# Notebook: a nanobody against the thioesterase YigI

The target is YigI, a medium/long-chain acyl-CoA thioesterase from *Halodesulfovibrio*; the sequence used may be only one domain of it. Enzymes of this kind split acyl-CoA into a free fatty acid and coenzyme A. The binder is a nanobody of 115 residues. Every structure and every effect on binding described here is computed, taken from a structure prediction model's own view of the interface, and none is measured.

Target sequence: MKDIHHELIDFIESGSPFHRFLNIQVIDAKPGFIKLRLPYKEQFGGNMERGILHGGISSMFVDIVAASTLWTHLGPEDKTATIDLRVDYQRPAMLEDLIGEGEVRMLGNSIANVHVRLYSASTPDTVQAEGRAVFHIKRKK

Starting nanobody: EVQLVESGGGLVQAGESLRLSCAASGSTLSDVPAGWYRQPPGKQREGVAAILISGSTQYAESVKGRFAISKANAKNTVYLQMNSLRPEDTAVYYCKVNKGGNRYWGQGTQVTVSS

Predicted complex (target, then binder):
């Protein structure tokens, strides 16, 4: 298994205007695995009376974590497209930083399957949501 | 805001070692990933090494086994130990920190490796 591309972390954190807006932080990364932090912003609130994030934040973050996980296996000239994204919400995400961990479950030449679990930073043992993403990969020779 | 100052560059002969330092102010390096980049003469800036918040490190293939990145949190400083230097390592070396979705760069330090 190849090592991660040495500029991948910078690409994830600063290569996308959306990721810069979100202040995405890479906590750890290795082939087939990534751990990201989404720092809390007041604009992410959903039900402020119950103190929980908007559910769309969780699904958006699953997508980011899953794609970033796949990129631990890819080079800068490879291309991907999301084929399927499913999110299983299990508990409310609290108004705090959200942590996402991604793991590649299947990696073929053209197709990959990535699993994601989300949890609030203060309660790492309580899974808030799980995700599954399927990607098409077009590799540059 | 975040300010980075590189030091430790210079002129050395092939096979020798140098240690670059990057002192940070305006941010605590323990909370952010940091890295070293270099710009060879007439070429684009390229990544050399990175150290993650977890402490994990990553290297460009051309420097693996010869260069080592580290942090000293007590000194808020990132280091690049460069061993077995080659003429191809000649470049301006830059420290970089990512914070708040922004990249922060130092002014650079020149490393010249003569044959």
């Amino acid at each position: 298994m190849k090592d991660i591309h040495h500029e991948l972390i910078d690409f994830i954190e600063s290569g996308s205007p959306f990721h810069r807006f979100l202040n995405i932080q890479v906590i750890d990364a290795k082939p087939g695995f990534i751990k990201l932090r989404l720092p809390y912003k007041e604009q992410f609130g959903g039900n402020m009376e119950r103190g929980i994030l908007h559910g769309g934040i969780s699904s958006m973050f699953v997508d980011i974590v899953a794609a970033s996980t796949l990129w631990t296996h890819l080079g800068p000239e490879d291309k991907t497209a999301t084929i399927d994204l499913r999110v299983d919400y299990q508990r409310p995400a609290m108004l705090e930083d959200l942590i996402g961990e991604g793991e590649v479950r299947m990696l073929g030449n053209s197709i990959a399957n990535v699993h994601v679990r989300l949890y609030s930073a203060s309660t790492p043992d309580t899974v808030q949501a799980e995700g599954r993403a399927v990607f098409h990969i077009k590799r540059k020779k | 805001e975040v300010q980075l100052v590189e030091s430790g560059g210079g002129l050395v002969q092939a096979g020798e070692s140098l240690r670059l330092s990057c002192a940070a102010s305006g941010s605590t390096l323990s909370d952010v990933p940091a890295g070293w980049y270099r710009q060879p003469p007439g070429k684009q800036r390229e990544g050399v090494a990175a150290i993650l918040i977890s402490g994990s490190t990553q290297y460009a293939e051309s420097v693996k086994g010869r260069f080592a990145i580290s942090k000293a949190n007590a000194k808020n400083t990132v280091y690049l130990q460069m061993n077995s230097l080659r003429p191809e390592d000649t470049a301006v070396y830059y420290c970089k920190v990512n914070k708040g979705g922004n990249r922060y760069w130092g002014q650079g330090t020149q490393v010249t490796v003569s044959s």

Residues are numbered sequentially along each chain, not by an antibody scheme.

In the starting model, CDR2 lies along the target strand around I27 and D28. L52 packs against I9 and D28, I53 against I27, and S54 and S56 hydrogen-bond to D28. S54 also bonds to I27, through both its backbone and its side chain. Q58 rests on I4 and H6. CDR3 faces the helix carrying D10 and E13: K96 and R103 form salt bridges with D10, N98 hydrogen-bonds to E13, and the backbone of G101 bonds to N23. In CDR1, P33 touches I9. From the framework, K64 pairs with D3, while G47 and A60 meet the stretch around H6.

## Step 1: I53K and R103F

The edits fall in CDR2 and CDR3. I53 packs on the target's I27; R103 holds D10 in a salt bridge and reaches S14.

Next to the running best, the I53K, R103F variant is predicted to bind the target far worse. The running best stays. The model settles on no trustworthy placement, so there are no new contacts to read. A likely reason is that K53 puts a charge against a nonpolar isoleucine.

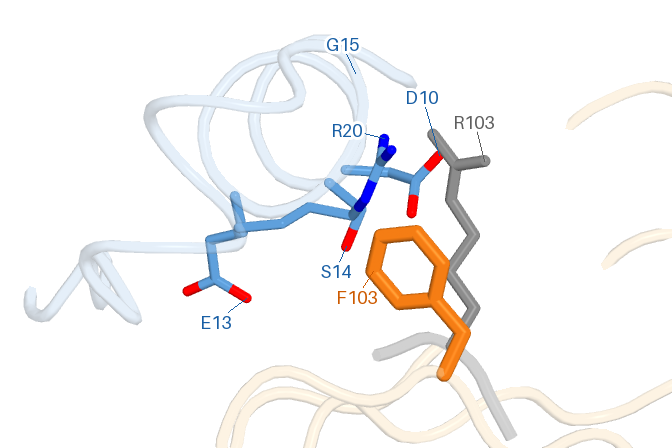
Close-up of R103F laid onto the earlier pose, with the old side chain gray, the new one orange and target residues D10, E13, S14, G15 and R20 blue. The close-ups each come from a single predicted structure, whose polar contacts are dashed; the text goes by what most predictions agree on, which may be fewer bonds.

## Step 2: P33E and G101R

P33, in CDR1, touches the target's I9. G101, in CDR3, bonds to N23 through its backbone.

The predicted binding outcome for P33E, G101R, with the running best as the point of comparison, is a gain. Both edits carry forward. The pose shifts. E33 still packs on I9 but sits near E13, a like charge. R101 hydrogen-bonds to S14 and the backbone of E13, and lies against R20, also a like charge. Elsewhere, the binder's D31 gains a salt bridge with R37, which may help offset those clashes. The two edits came together, so neither can claim the gain.

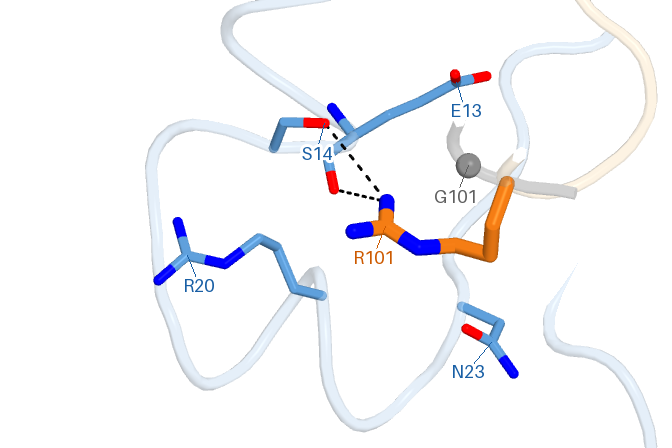
Close-up of G101R, with the old binder laid onto the new pose and target residues E13, S14, R20 and N23 drawn.

## Step 3: E33Y and N98E

E33 packs on I9 with E13 close by. N98, in CDR3, now only grazes I9 and D10.

As a variant of the running best, E33Y, N98E is predicted to be a much weaker binder of the target. The running best stays. No dependable pose emerges. One plausible cause is E98, which brings a negative charge towards the acidic D10, though the tyrosine may share the blame.

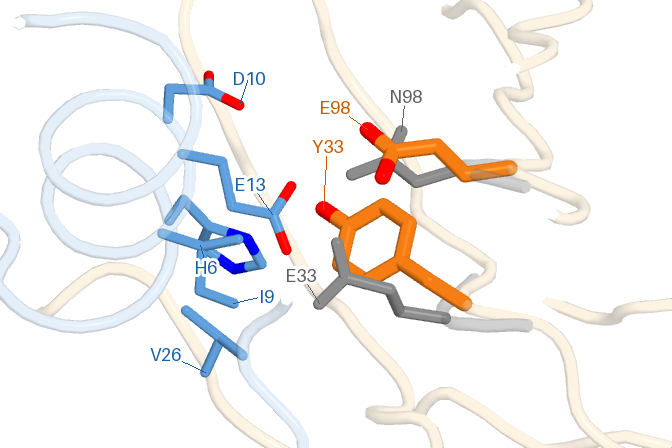
Close-up of E33Y and N98E, with target residues H6, I9, D10, E13 and V26 drawn.

## Step 4: L52I, S54W and R103S

L52 packs on the target's D28 and A29. Its CDR2 neighbour S54 bonds to I27 backbone to backbone and to D28 as well. R103 forms salt bridges with D10 and E13.

Of the two, the running best and the L52I, S54W, R103S variant, the better predicted binder of the target is the running best, by a wide margin. It stays. The variant's placement is too uncertain to interpret. S103 has no positive charge to offer D10 and E13, which probably contributes, but three edits moved at once.

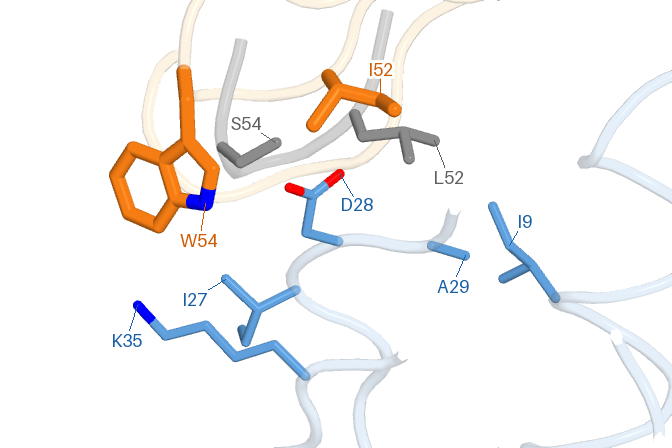
Close-up of S54W and L52I laid onto the earlier pose, with target residues I9, I27, D28, A29 and K35 drawn.

## Step 5: L52A and G100Y

L52 packs on D28 and A29. G100, in CDR3, lightly brushes the target's Q25.

The L52A, G100Y variant — drop; it is predicted to bind the target far worse. The running best stays. Again the model finds no pose it trusts. Y100 puts a large ring where there was no side chain at all, and crowding is a reasonable suspicion, though the pair cannot be separated.

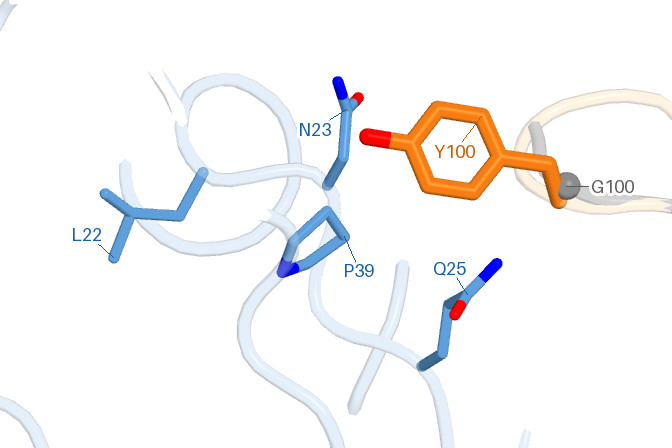
Close-up of G100Y laid onto the earlier pose, with target residues L22, N23, Q25 and P39 drawn.

## Step 6: E33A

This is a single edit in CDR1. E33 packs on I9 but lies close to the like-charged E13.

Next to the running best, the E33A variant is predicted to bind the target better. The edit carries forward, and here the credit is its own. A33 makes no lasting contact, and two hydrogen bonds elsewhere disappear: Y37 to H6 and R101 to S14. The gain therefore doesn't come from added contacts; relief from the repulsion between E33 and E13 is the likelier source.

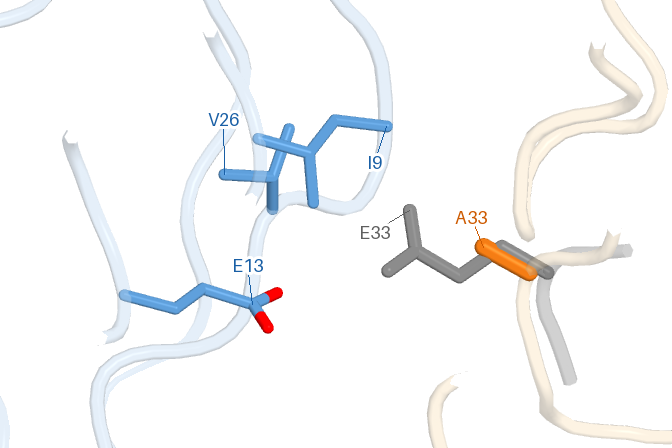
Close-up of E33A, with target residues I9, E13 and V26 drawn.

## Step 7: S54G and R103K

S54 bonds to I27 through backbone and side chain, and its hydroxyl also reaches D28. R103 pairs with D10 and E13.

The predicted binding outcome for S54G, R103K, with the running best as the point of comparison, is a large loss. The running best stays. There is no reliable pose. Glycine has no hydroxyl to bond with D28, which fits the loss. K103 keeps the positive charge, so charge alone doesn't rescue this pair.

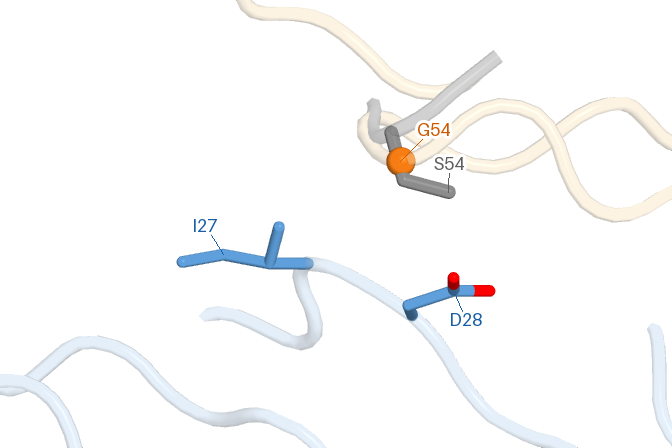
Close-up of S54G, with target residues I27 and D28 drawn.

## Step 8: L52V and Q58F

Both edits are in CDR2. L52 packs on I9, D28 and A29. Q58 hydrogen-bonds to H5 and to the backbone of A29.

As a variant of the running best, L52V, Q58F is predicted to be a stronger binder of the target. Both edits carry forward. The pose shifts: V52 now packs on I9, V26 and I27, and F58 spreads over I4, H6, I9 and A29. G47 regains its backbone bonds to H6 and E7, while R103 loses its salt bridge with D10. Nonpolar side chains meeting a largely nonpolar surface probably explain the gain, which the two edits share.

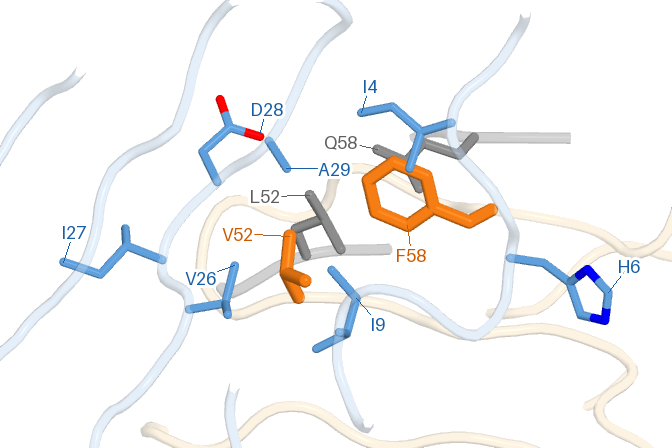
Close-up of L52V and Q58F, with target residues I4, H6, I9, V26, I27, D28 and A29 drawn.

## Step 9: T28N

T28 is in CDR1 and has no lasting contact with the target.

Of the two, the running best and the T28N variant, the better predicted binder of the target is neither. The running best stays. N28 has no lasting contact either, so one small polar residue replaces another away from the interface, and little should change.

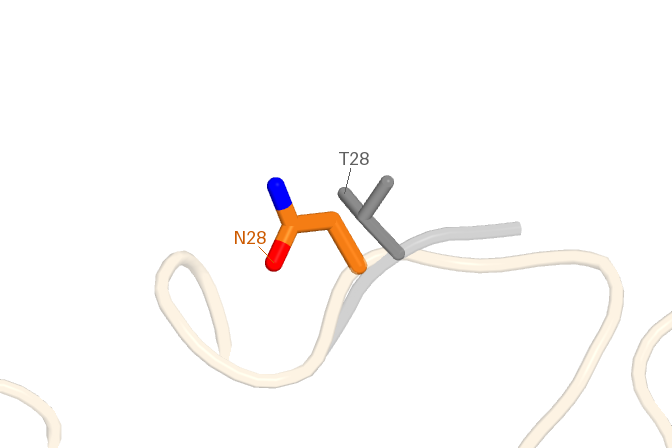
Close-up of T28N, with no target residue close enough to be drawn.

## Step 10: V52D and F58H

V52 packs on I9, V26 and I27. F58 covers I4, H6, I9 and A29.

The V52D, F58H variant — drop; it is predicted to bind the target far worse. The running best stays. The model can't place the variant with confidence. D52 would set a negative charge among nonpolar side chains, a poor match, although F58H may also cost something.

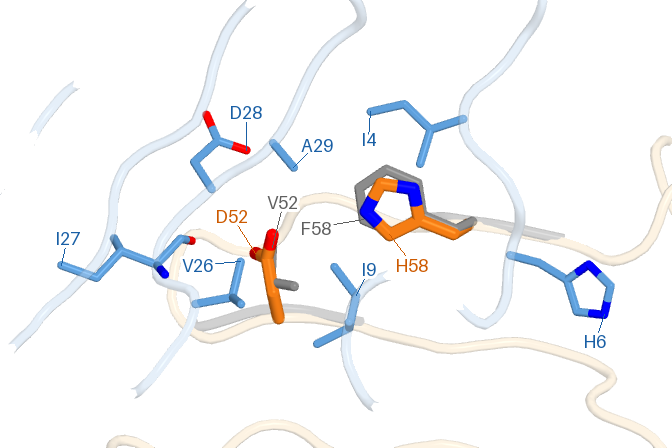
Close-up of F58H and V52D laid onto the earlier pose, with target residues I4, H6, I9, V26, I27, D28 and A29 drawn.

## Step 11: V52R, S54A and R103P

V52 keeps its packing on I9, V26 and I27, and S54 its bonds to I27 and D28. R103 currently hydrogen-bonds to S14 and the backbone of E13, with R20 nearby.

Next to the running best, the V52R, S54A, R103P variant is predicted to bind the target far worse. The running best stays. No usable pose comes back. A54 and P103 both lack the polar side-chain groups that made those hydrogen bonds, a likely part of the loss; R52 can't be ruled out as another.

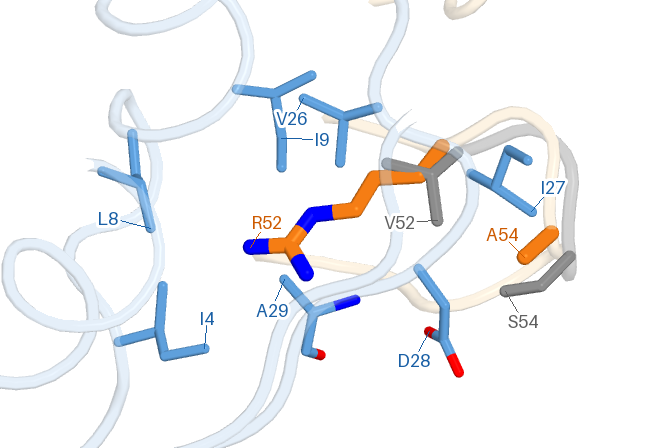
Close-up of V52R and S54A laid onto the earlier pose, with target residues I4, L8, I9, V26, I27, D28 and A29 drawn.

## Step 12: Y59L, K99D and R101G

Y59, at the end of CDR2, skims H6. K99, in CDR3, has no lasting contact. R101 makes backbone bonds to R20 and N23 and packs on F21.

The predicted binding outcome for Y59L, K99D, R101G, with the running best as the point of comparison, is a gain. All three edits carry forward, returning position 101 to its original glycine. L59 still skims H6, D99 touches nothing steadily, and G101 keeps only the backbone bond to N23. Nearby, R103 recovers its salt bridge with D10, a pairing of opposite charges that may underlie the gain. Which edit matters most is unresolved.

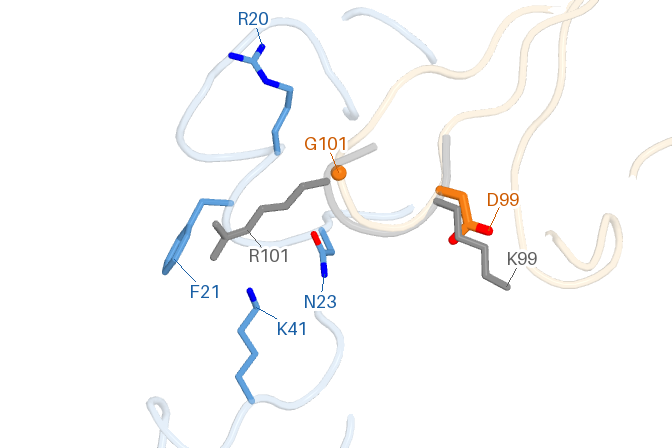
Close-up of R101G and K99D, with target residues R20, F21, N23 and K41 drawn.

## Step 13: V52Y, I53L and N98H

V52 packs on I9, V26 and I27; I53 packs on Q25 and I27. N98 hydrogen-bonds to D10 and E13.

As a variant of the running best, V52Y, I53L, N98H is predicted to be a much weaker binder of the target. The running best stays. This time the pose is readable. Y52 packs on I9, V26, D28 and A29 and bonds to the backbone of H5, L53 stays on I27, and H98 touches I9, D10 and E13 and bonds to S14. G47 loses its bond to E7, and F58 slips from I4 to H5. With so much contact retained, the contacts don't explain so large a loss.

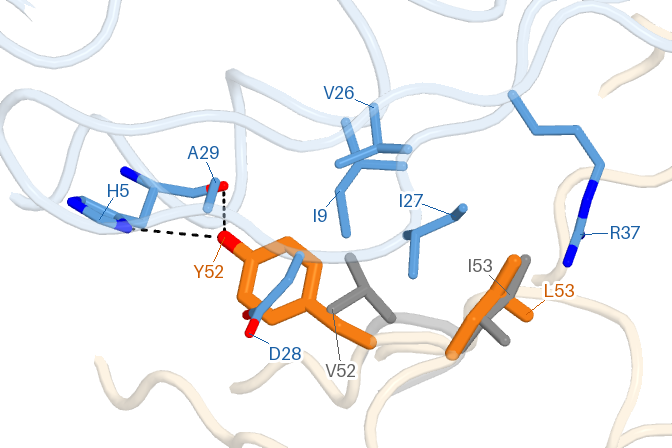
Close-up of V52Y and I53L, with target residues H5, I9, V26, I27, D28, A29 and R37 drawn.

## Step 14: A33E, S56E and G100N

A33 brushes I9 and E13. S56, in CDR2, hydrogen-bonds to D28. G100 lightly touches N23.

Of the two, the running best and the A33E, S56E, G100N variant, the better predicted binder of the target is clearly the running best. It stays. The pose shifts; E33 and E56 have no steady contact, N100 still only touches N23, and V52 comes off V26. Replacing S56 with an acid beside the acidic D28 likely costs binding, but the other edits may add to it.

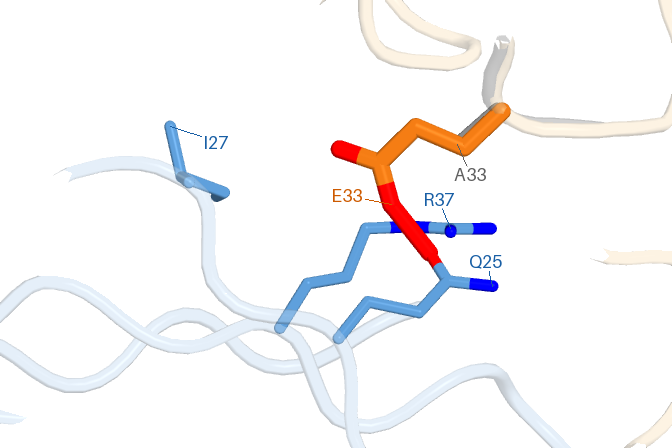
Close-up of A33E, with the old binder laid onto the new pose and target residues Q25, I27 and R37 drawn.

## Step 15: V52S and L59Y

V52 packs on I9, V26 and I27. L59 skims H6.

The V52S, L59Y variant — no gain, no loss in predicted binding. The running best stays. S52 gives up the packing but hydrogen-bonds to D28 and the backbone of I27, and Y59 skims H6 just as L59 did. New polar bonds may roughly balance the lost nonpolar contact.

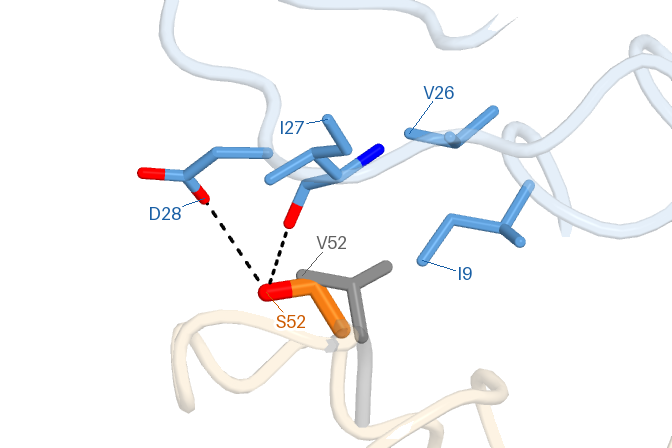
Close-up of V52S, with target residues I9, V26, I27 and D28 drawn.

## Step 16: L59T, K96N and G101N

L59 skims H6, K96 forms a salt bridge with D10, and the backbone of G101 bonds to N23.

Next to the running best, the L59T, K96N, G101N variant is predicted to bind the target far worse. The running best stays. T59 and N101 keep the contacts of the residues they replace, but N96 has none that lasts. N98 also leaves D10 for I24 and Q25. Losing the positive charge of K96 opposite D10 is the likeliest reason.

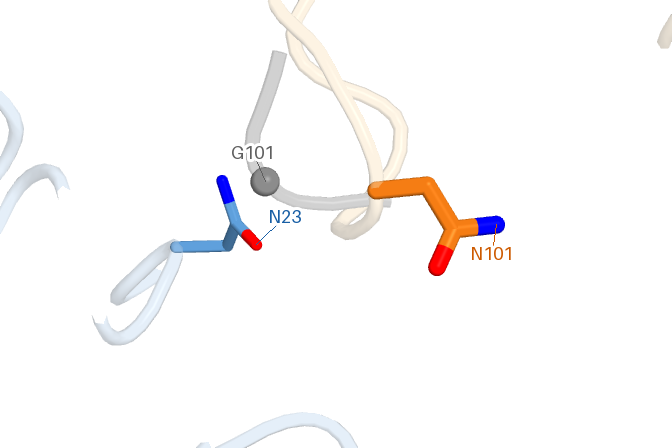
Close-up of G101N, with the old binder laid onto the new pose and target residue N23 drawn.

## Step 17: D31G and G101E

D31, in CDR1, makes a backbone bond to Q25, and G101 makes one to N23.

The predicted binding outcome for D31G, G101E, with the running best as the point of comparison, is a large loss. The running best stays. G31 and E101 merely graze their old partners. K96 gains a bond to S14, but N98 loses its bond to D10, and R103 loses both its salt bridge with D10 and its packing on S14. That weakened hold on D10 fits the result, without showing which edit caused it.

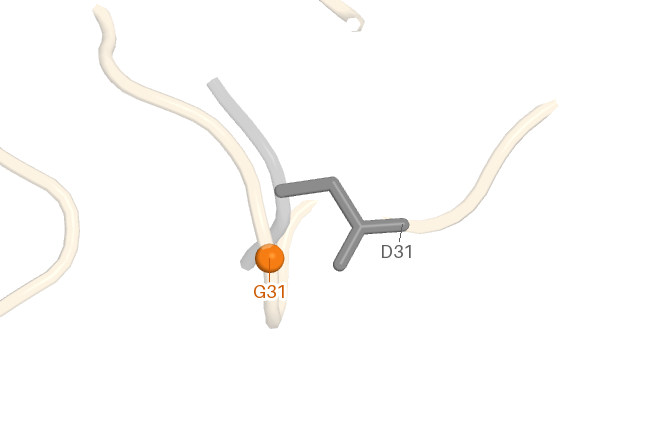
Close-up of D31G, with no target residue close enough to be drawn.

## The overall best

The overall best is the design from step 12. It differs from the start by P33A, L52V, Q58F, Y59L and K99D, and is predicted to bind far better than the start.

Final nanobody: EVQLVESGGGLVQAGESLRLSCAASGSTLSDVAAGWYRQPPGKQREGVAAIVISGSTFLAESVKGRFAISKANAKNTVYLQMNSLRPEDTAVYYCKVNDGGNRYWGQGTQVTVSS

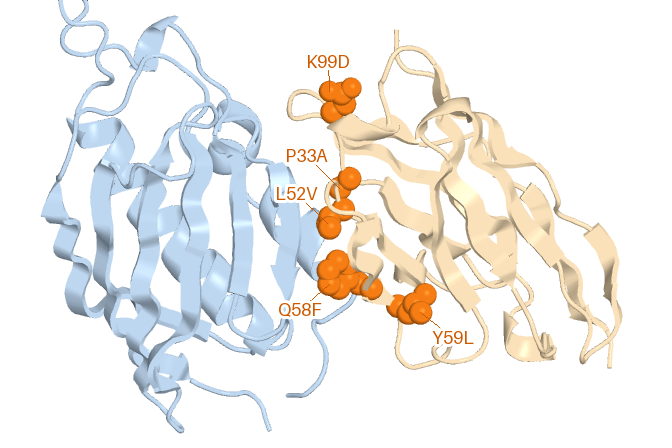
The whole final complex, with the target pale blue, the binder pale orange and the side chains that differ from the start shown as orange spheres.

## What this target wants from a binder

The predictions favor a nonpolar CDR2 surface over I4, I9, V26 and I27. Valine at 52 and phenylalanine at 58 arrived together with a gain, and isoleucine at 53 stays throughout. Position 52 has some latitude, since serine came out level alongside L59Y, but aspartate and arginine there appeared only in losing combinations.

Next to that surface, small hydroxyl residues suit D28. S54 and S56 both bond to it, and every replacement tried at either position came with a large loss, always in company.

CDR3 should bring positive charge to D10: K96 and R103 do this in the final model. No replacement at 103 held up, not even lysine, though none was tested alone. N98 adds hydrogen bonds to D10 and E13, and glutamate or histidine there came only with losses.

Position 33 gives the cleanest lesson: small, neutral alanine is favored over glutamate near E13. Glycine looks safest at 100, while 101 depends on context, as arginine and the return to glycine each arrived with a gain. Position 28 appears free to vary between threonine and asparagine.

Above all, avoid adding acids beside D10, E13 or D28, and avoid placing charge on the nonpolar patch. Where edits came together, these remain leads to test one at a time.